# Engineering an antibody against a Streptomyces phosphopantetheine attachment site

Target, a phosphopantetheine attachment site from Streptomyces: MTEDSVLKAVLAAVREVAPGAEISDDTALIAQRVIDSLSLLSLVSLLEKEFSVTIRDSEILPAHFESPLAVRAFLKSKGC

Starting Fv, with heavy (HC) and light (LC) chains each numbered sequentially: VH: EVTLKESGPALVKPTQTLTLTCTFSGFSDNLFIYLDGWIRQPPGKALEWLANIQDDDRKYYNPSLKNRLTISKDTSKNQVVLTMTNMDPVDTATYYCARFADFRKFVWGQGTMVTVSS VL: DIQMTQSPSSLSASVGDRVTITCLASEDVRKLLAWYQQKPGKAPKLLIYAASSLESGVPSRFSGSGSGTDYTLTISSLQPEDFATYYCQQLFSRVLTFGGGTKVEIK

In silico complex, binder last:
Amino acid sequence: MTEDSVLKAVLAAVREVAPGAEISDDTALIAQRVIDSLSLLSLVSLLEKEFSVTIRDSEILPAHFESPLAVRAFLKSKGC
Amino acid sequence: EVTLKESGPALVKPTQTLTLTCTFSGFSDNLFIYLDGWIRQPPGKALEWLANIQDDDRKYYNPSLKNRLTISKDTSKNQVVLTMTNMDPVDTATYYCARFADFRKFVWGQGTMVTVSS
Amino acid sequence: DIQMTQSPSSLSASVGDRVTITCLASEDVRKLLAWYQQKPGKAPKLLIYAASSLESGVPSRFSGSGSGTDYTLTISSLQPEDFATYYCQQLFSRVLTFGGGTKVEIK
């Protein structure tokens, strides 16, 4: 059993918005352009639905979305 | 707030090349990922996407028009430029620029009417 | 290219009516879909992004739903200011195709 159910959900969401991309825990999502502004919009919406959380515009920062691990850490900070 | 203004000729003759410029102002330092695009709308007709350019200079074009379209940007002037060759009366439309910047928004210019006639 | 088929192309309705507009994509757009309202002489205004997320400042009578290829915009109780043309746009491919529009008119 893994406590990384959040990370698994993050990886699934990233693969949903970036089909065919090779995604690992530390993939540089923004720097390698795995996601762009349009897919980031959908990633945020998927995560809000999956975790029943509100992600404010002010929280959409490079440090929060730079990798699947960064997204996981951000979601945990919101109580997920 | 981000504002966009289209500029270019209101009247173009058939076969001429149209050049449109979109000038951006008011956006913040927090902008880290965005794309800019051009859309047109003939009078009484549907919106038609033309082209977009991303912050990393990747470019995408409407396939039915790609041989006629060129999009470029000049970040030092905060401008995006669309060039469309071989204009025809069917290209008469309102031309909009738009920026998908800051999460959750596609900010639009007010549009500029371009008429193609002799 | 992803084709967006929007229906109906026009409708007549009364204030207070529930209005439903549909958008059918030729392939799965994975909820990367926006809805716009456009009034004559104005640029389109974003209502809904990511299929179901309401844009800031948009009244709660507007809602979006759907997944895969089938998407719906609903106006739960039509108001006088809602008579306009509505467009869907898929944002999944970078060829950002629009639907044909739905004109909502006073009955």

All structures and binding outcomes were computed predictions, not measurements.

## Mutant 1

With HC Q54K/F103L, predicted binding was far poorer than for the starting design. Originally, HC Q54 hydrogen-bonded to target D36 and HC F103 rested against target I60. The mutant could not be placed reliably, leaving the loss unexplained, and both changes were dropped.

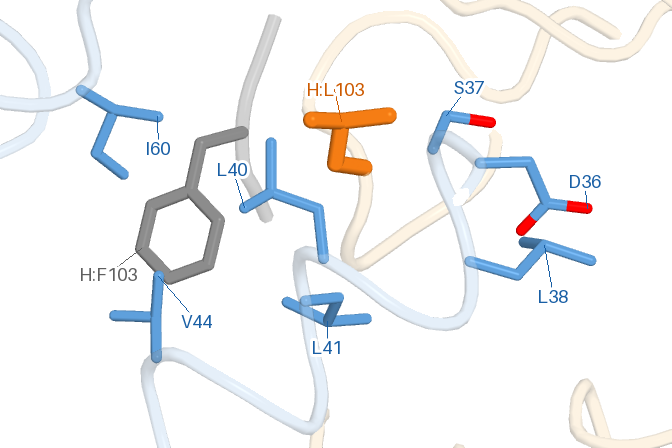
HC F103L overlaid on the starting pose near target L40, L41 and I60, with the old side chain gray, the new orange and target residues blue. Here and below, any dashes link polar atoms that lie close in one sampled model; the text goes by what most predictions agree on, which may be fewer bonds.

## Mutant 2

In silico, HC I33L with LC S53K raised affinity, and both were carried forward. In CDR-H1, leucine kept isoleucine's contacts with target D36 and S37 and also reached the hydrophobic I30 and L40. In CDR-L2, a hydrogen bond to target S45 gave way to a salt bridge with E48. Either gain might have outweighed the lost contact between LC L96 and target L38.

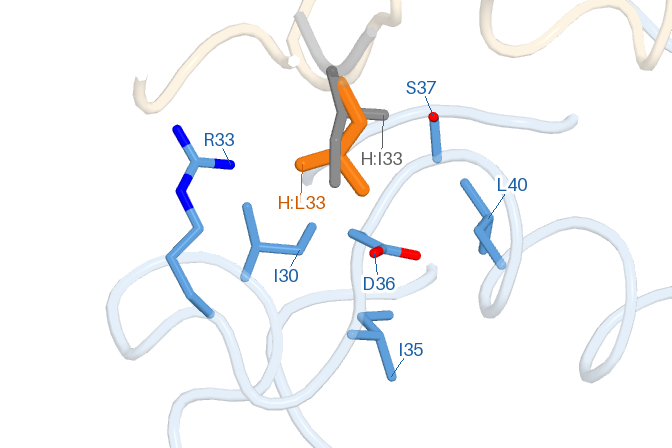
HC I33L beside target I30, D36, S37 and L40.

## Mutant 3

The modelled complex carrying HC L33F/F103I and LC R94Y was about as tight as that of the best design so far, which was retained. HC F33 exchanged target L40 for R33 and I35, while HC I103 met target L41 and I60 where phenylalanine had lacked a steady partner. LC Y94 replaced a salt bridge to target D36 with a hydrogen bond, and HC R104 lost its bridge to target D57. Added packing may have offset weaker charge pairing.

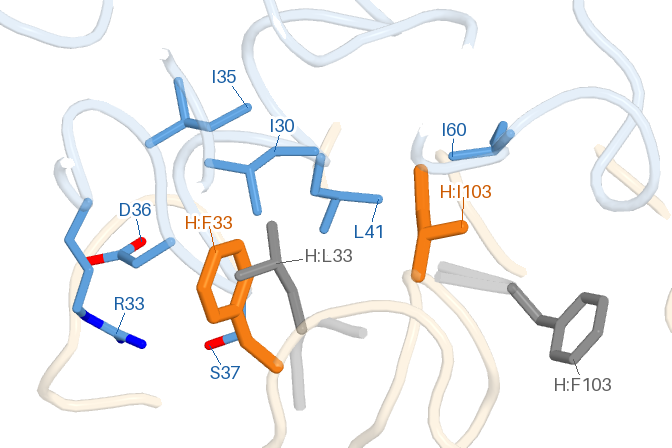
HC L33F/F103I among target R33, I35, L41 and I60.

## Mutant 4

The binder with HC L33T and LC K53N was predicted to fall far short of mutant 2. The small, polar threonine hydrogen-bonded to the target S37 backbone but gave up I30, D36 and L40. The neutral asparagine only grazed target E48, ending that salt bridge. Either loss could have contributed.

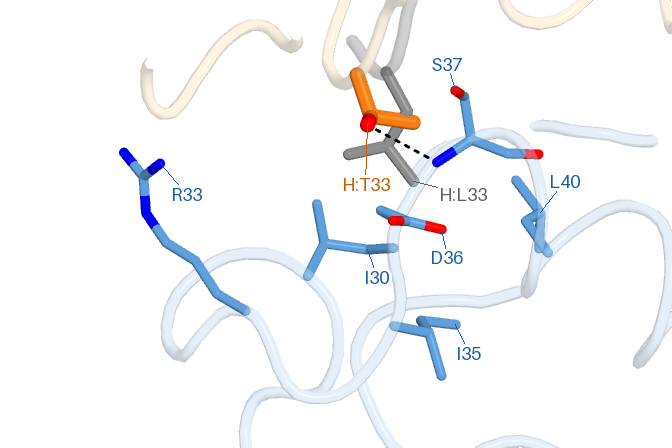
HC L33T near target I30, S37 and L40.

## Mutant 5

For HC F32Y/F100Y with LC L91R, computed binding was weaker than for mutant 2. HC Y32 held target I30 and P62 but lost L40 and L61, and HC Y100 lost target L41. In CDR-L3, arginine merely brushed target L38, where leucine had packed. All three changes added polarity beside target leucines, probably a poor match.

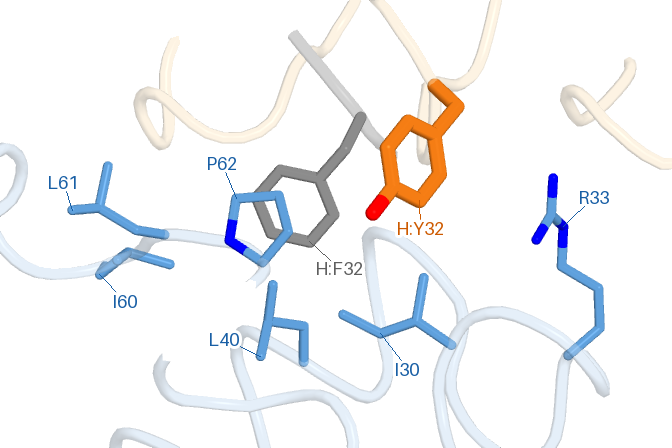
HC F32Y near target I30, L40, L61 and P62.

## Mutant 6

In a word, the prediction for HC F32W/L33F against mutant 2 was worse. Both CDR-H1 positions lost target L40, and tryptophan also lost L61, although phenylalanine gained R33 and I35. Two enlarged neighbours may have hindered each other's fit.

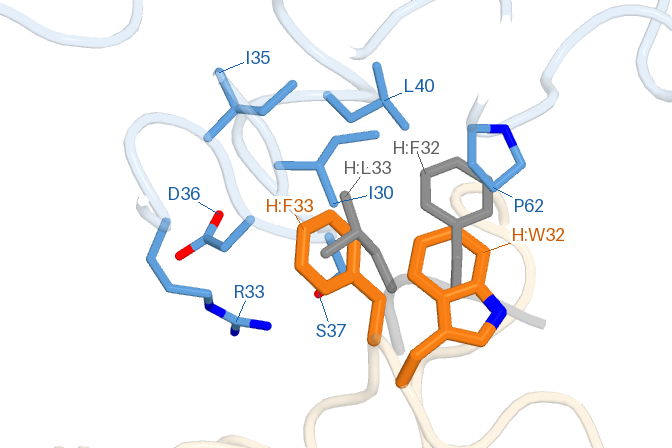
HC F32W/L33F beside target I30, R33, L40 and P62.

## Mutant 7

With HC D29E/F32W/D56N, expected binding was comparable, so mutant 2 remained the best design so far. Next to HC L33, tryptophan preserved the contacts with target I30, L40, L61 and P62 and added I60. In CDR-H2, N56 still touched target R33 but lacked the charge for a salt bridge, perhaps cancelling a gain. Neither residue at HC position 29 engaged the target steadily.

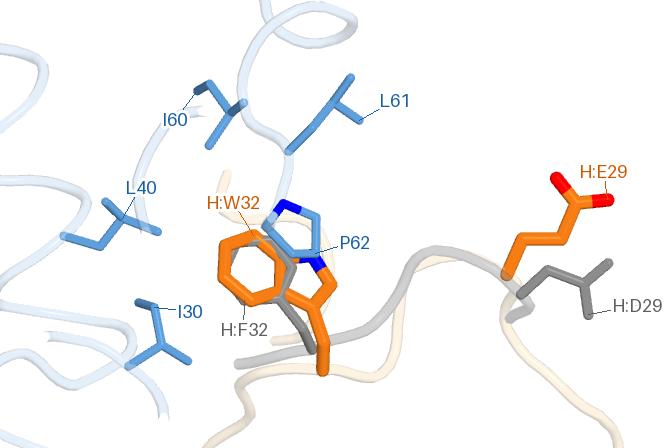
HC D29E/F32W with target I30, L40, I60, L61 and P62.

## Mutant 8

LC R30L increased affinity in silico and was carried forward. This CDR-L1 arginine had formed a salt bridge with target E16; leucine instead lay against target L46, with a backbone hydrogen bond to S45. Elsewhere, LC Y49 gained a hydrogen bond to target D57, while LC K53 lost target E48. The new packing and hydrogen bonds apparently outweighed both salt bridges.

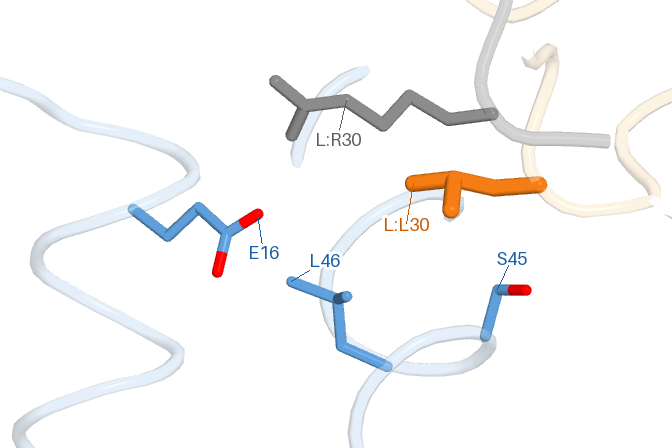
LC R30L with target E16, S45 and L46.

## Mutant 9

The HC R58W complex was predicted to be less tight than that of mutant 8. Tryptophan lay against target R33 and D36 but could not reproduce arginine's salt bridge to D36. HC L33 and Q54 also lost interactions with that aspartate, suggesting that it was better served by a positive charge here than by bulk.

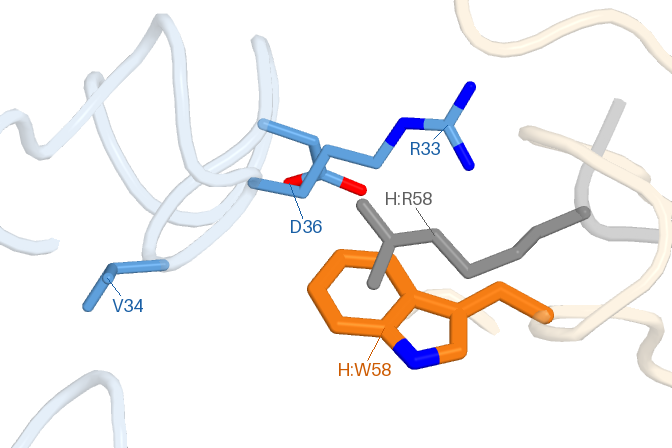
HC R58W beside target R33, V34 and D36.

## Mutant 10

The binder with HC F103L roughly matched mutant 8 in predicted affinity and was not kept. This CDR-H3 phenylalanine had contacted target L40 and I60, whereas leucine only skimmed D57, so the ring seemed dispensable. That pointed to HC Q54K as the likelier problem in mutant 1, although the backgrounds differed.

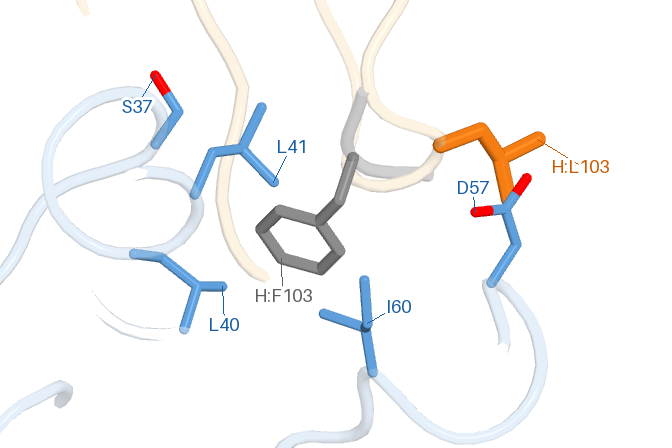
HC F103L near target L40, D57 and I60.

## Mutant 11

For HC F32W with LC F92K/R94H, computed binding was stronger, making this the best design so far. In mutant 8, HC F32 had reached only target I30 and P62; the larger tryptophan also covered L40 and L61. In CDR-L3, H94 kept target L38 and replaced the D36 salt bridge with a hydrogen bond, while position 92 stayed marginal to target S42. Broader hydrophobic coverage was a plausible cause, but no change was tested alone.

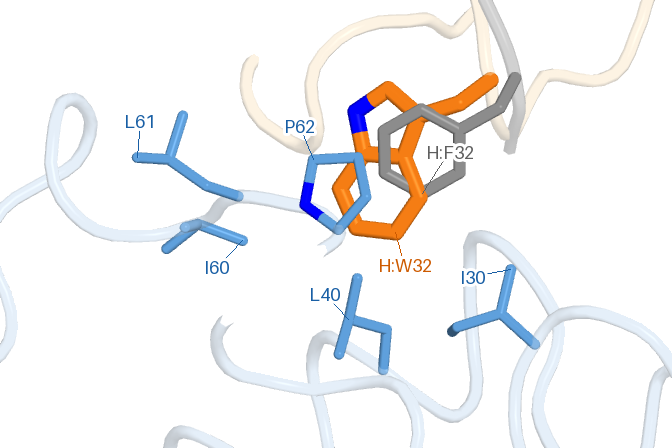
HC F32W against target I30, L40, L61 and P62.

## Mutant 12

The predicted verdict on HC W32L with LC L30A/H94F was far worse than on mutant 11. HC L32 retained only target I30. LC A30 kept the backbone hydrogen bond to target S45 but lost S42 and L46, and LC F94 could not hydrogen-bond to target D36. New contacts from LC K53 and L91 evidently did not compensate.

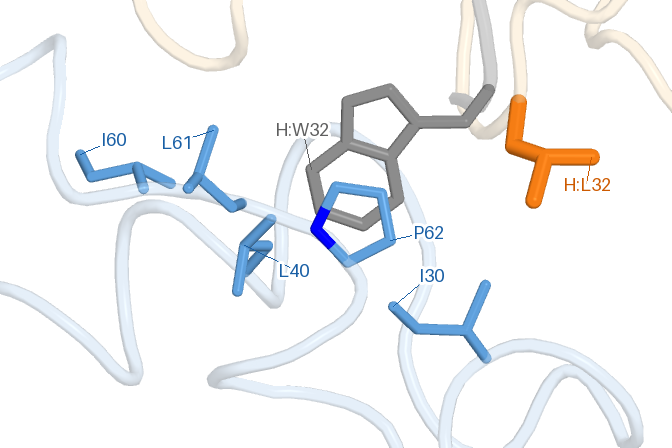
HC W32L near target I30, L40, L61 and P62.

## Mutant 13

With HC L33I and LC L32F/Y49N, binding was expected to be far poorer than for mutant 11. Isoleucine, which branches closer to the backbone than leucine, lost target I30 and R33. LC F32 lost target L41, and the shorter framework residue LC N49 no longer reached target D57. With losses on both chains, blame could not be apportioned.

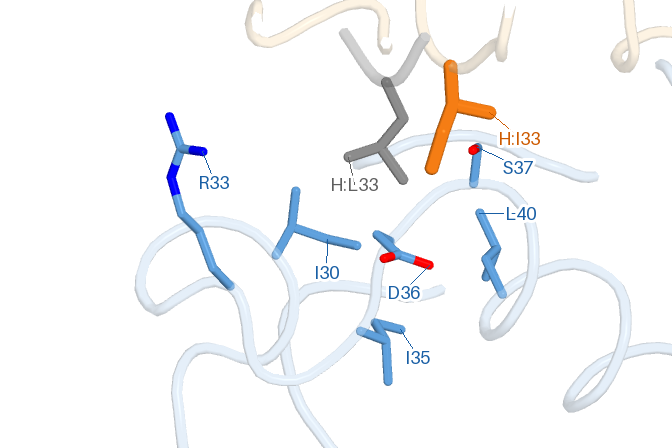
HC L33I beside target I30, R33, D36 and L40.

## Mutant 14

In silico, LC L30P lowered affinity relative to mutant 11. Proline preserved the backbone hydrogen bond to target S45 but surrendered leucine's packing against S42 and L46. This single change suggested that the side chain's reach mattered in its own right.

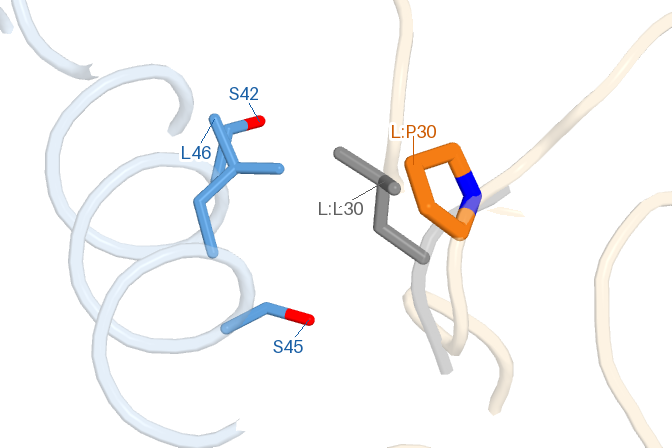
LC L30P beside target S42, S45 and L46.

## Mutant 15

The modelled complex carrying HC L35T and LC L30F/L91Y was far less tight than that of mutant 11. HC T35 traded hydrophobic contact with target L38 for a hydrogen bond to S37. LC Y91 met target L41, where leucine had grazed L38, and LC F30 kept its predecessor's contacts. Uncovering target L38 was one possible cause, though the added rings might also have fitted poorly.

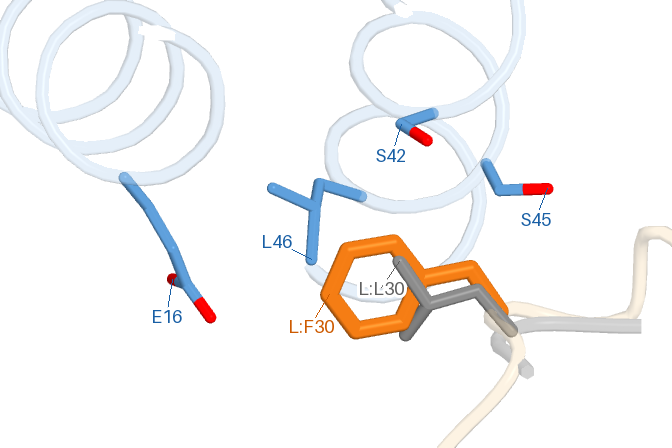
LC L30F near target S42, S45 and L46.

## What this target wants from a binder

Mutant 11 was the best overall, with predicted binding far better than the start. It carried HC F32W/I33L and LC R30L/S53K/F92K/R94H.

Final sequence: VH: EVTLKESGPALVKPTQTLTLTCTFSGFSDNLWLYLDGWIRQPPGKALEWLANIQDDDRKYYNPSLKNRLTISKDTSKNQVVLTMTNMDPVDTATYYCARFADFRKFVWGQGTMVTVSS VL: DIQMTQSPSSLSASVGDRVTITCLASEDVLKLLAWYQQKPGKAPKLLIYAASKLESGVPSRFSGSGSGTDYTLTISSLQPEDFATYYCQQLKSHVLTFGGGTKVEIK

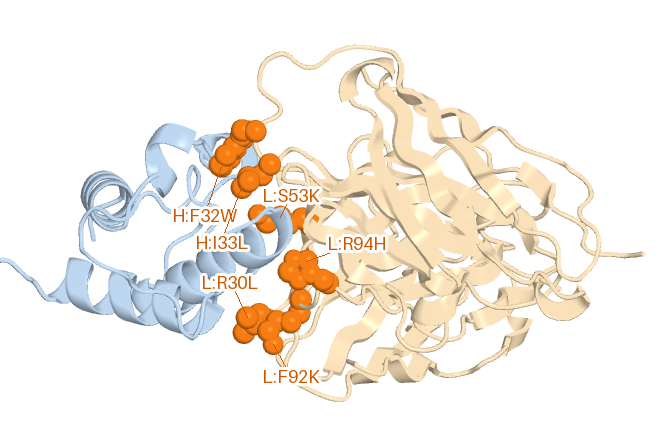
The final complex, with the target pale blue, the binder pale orange and side chains differing from the start as orange spheres.

The predictions favored broad hydrophobic coverage. Tryptophan at HC 32 beside leucine at HC 33 covered target I30, L40, L61 and P62, while HC L35, HC F100 and LC L32 together covered target L38 and L41. Leucine at LC 30, against target L46, had the clearest support, beating arginine and proline in single changes.

The favored design also gave charged target residues complementary partners: HC R58 and LC H94 for target D36, LC Y49 and K53 for target D57, and HC D55 for target R33. HC 103 tolerated leucine.

The predictions disfavored tryptophan at HC 58 and proline at LC 30. Less certainly, since these changes came in groups, they argued against lysine at HC 54, smaller side chains at HC 32 or 33, enlarging both together, and polar groups facing the target's leucines.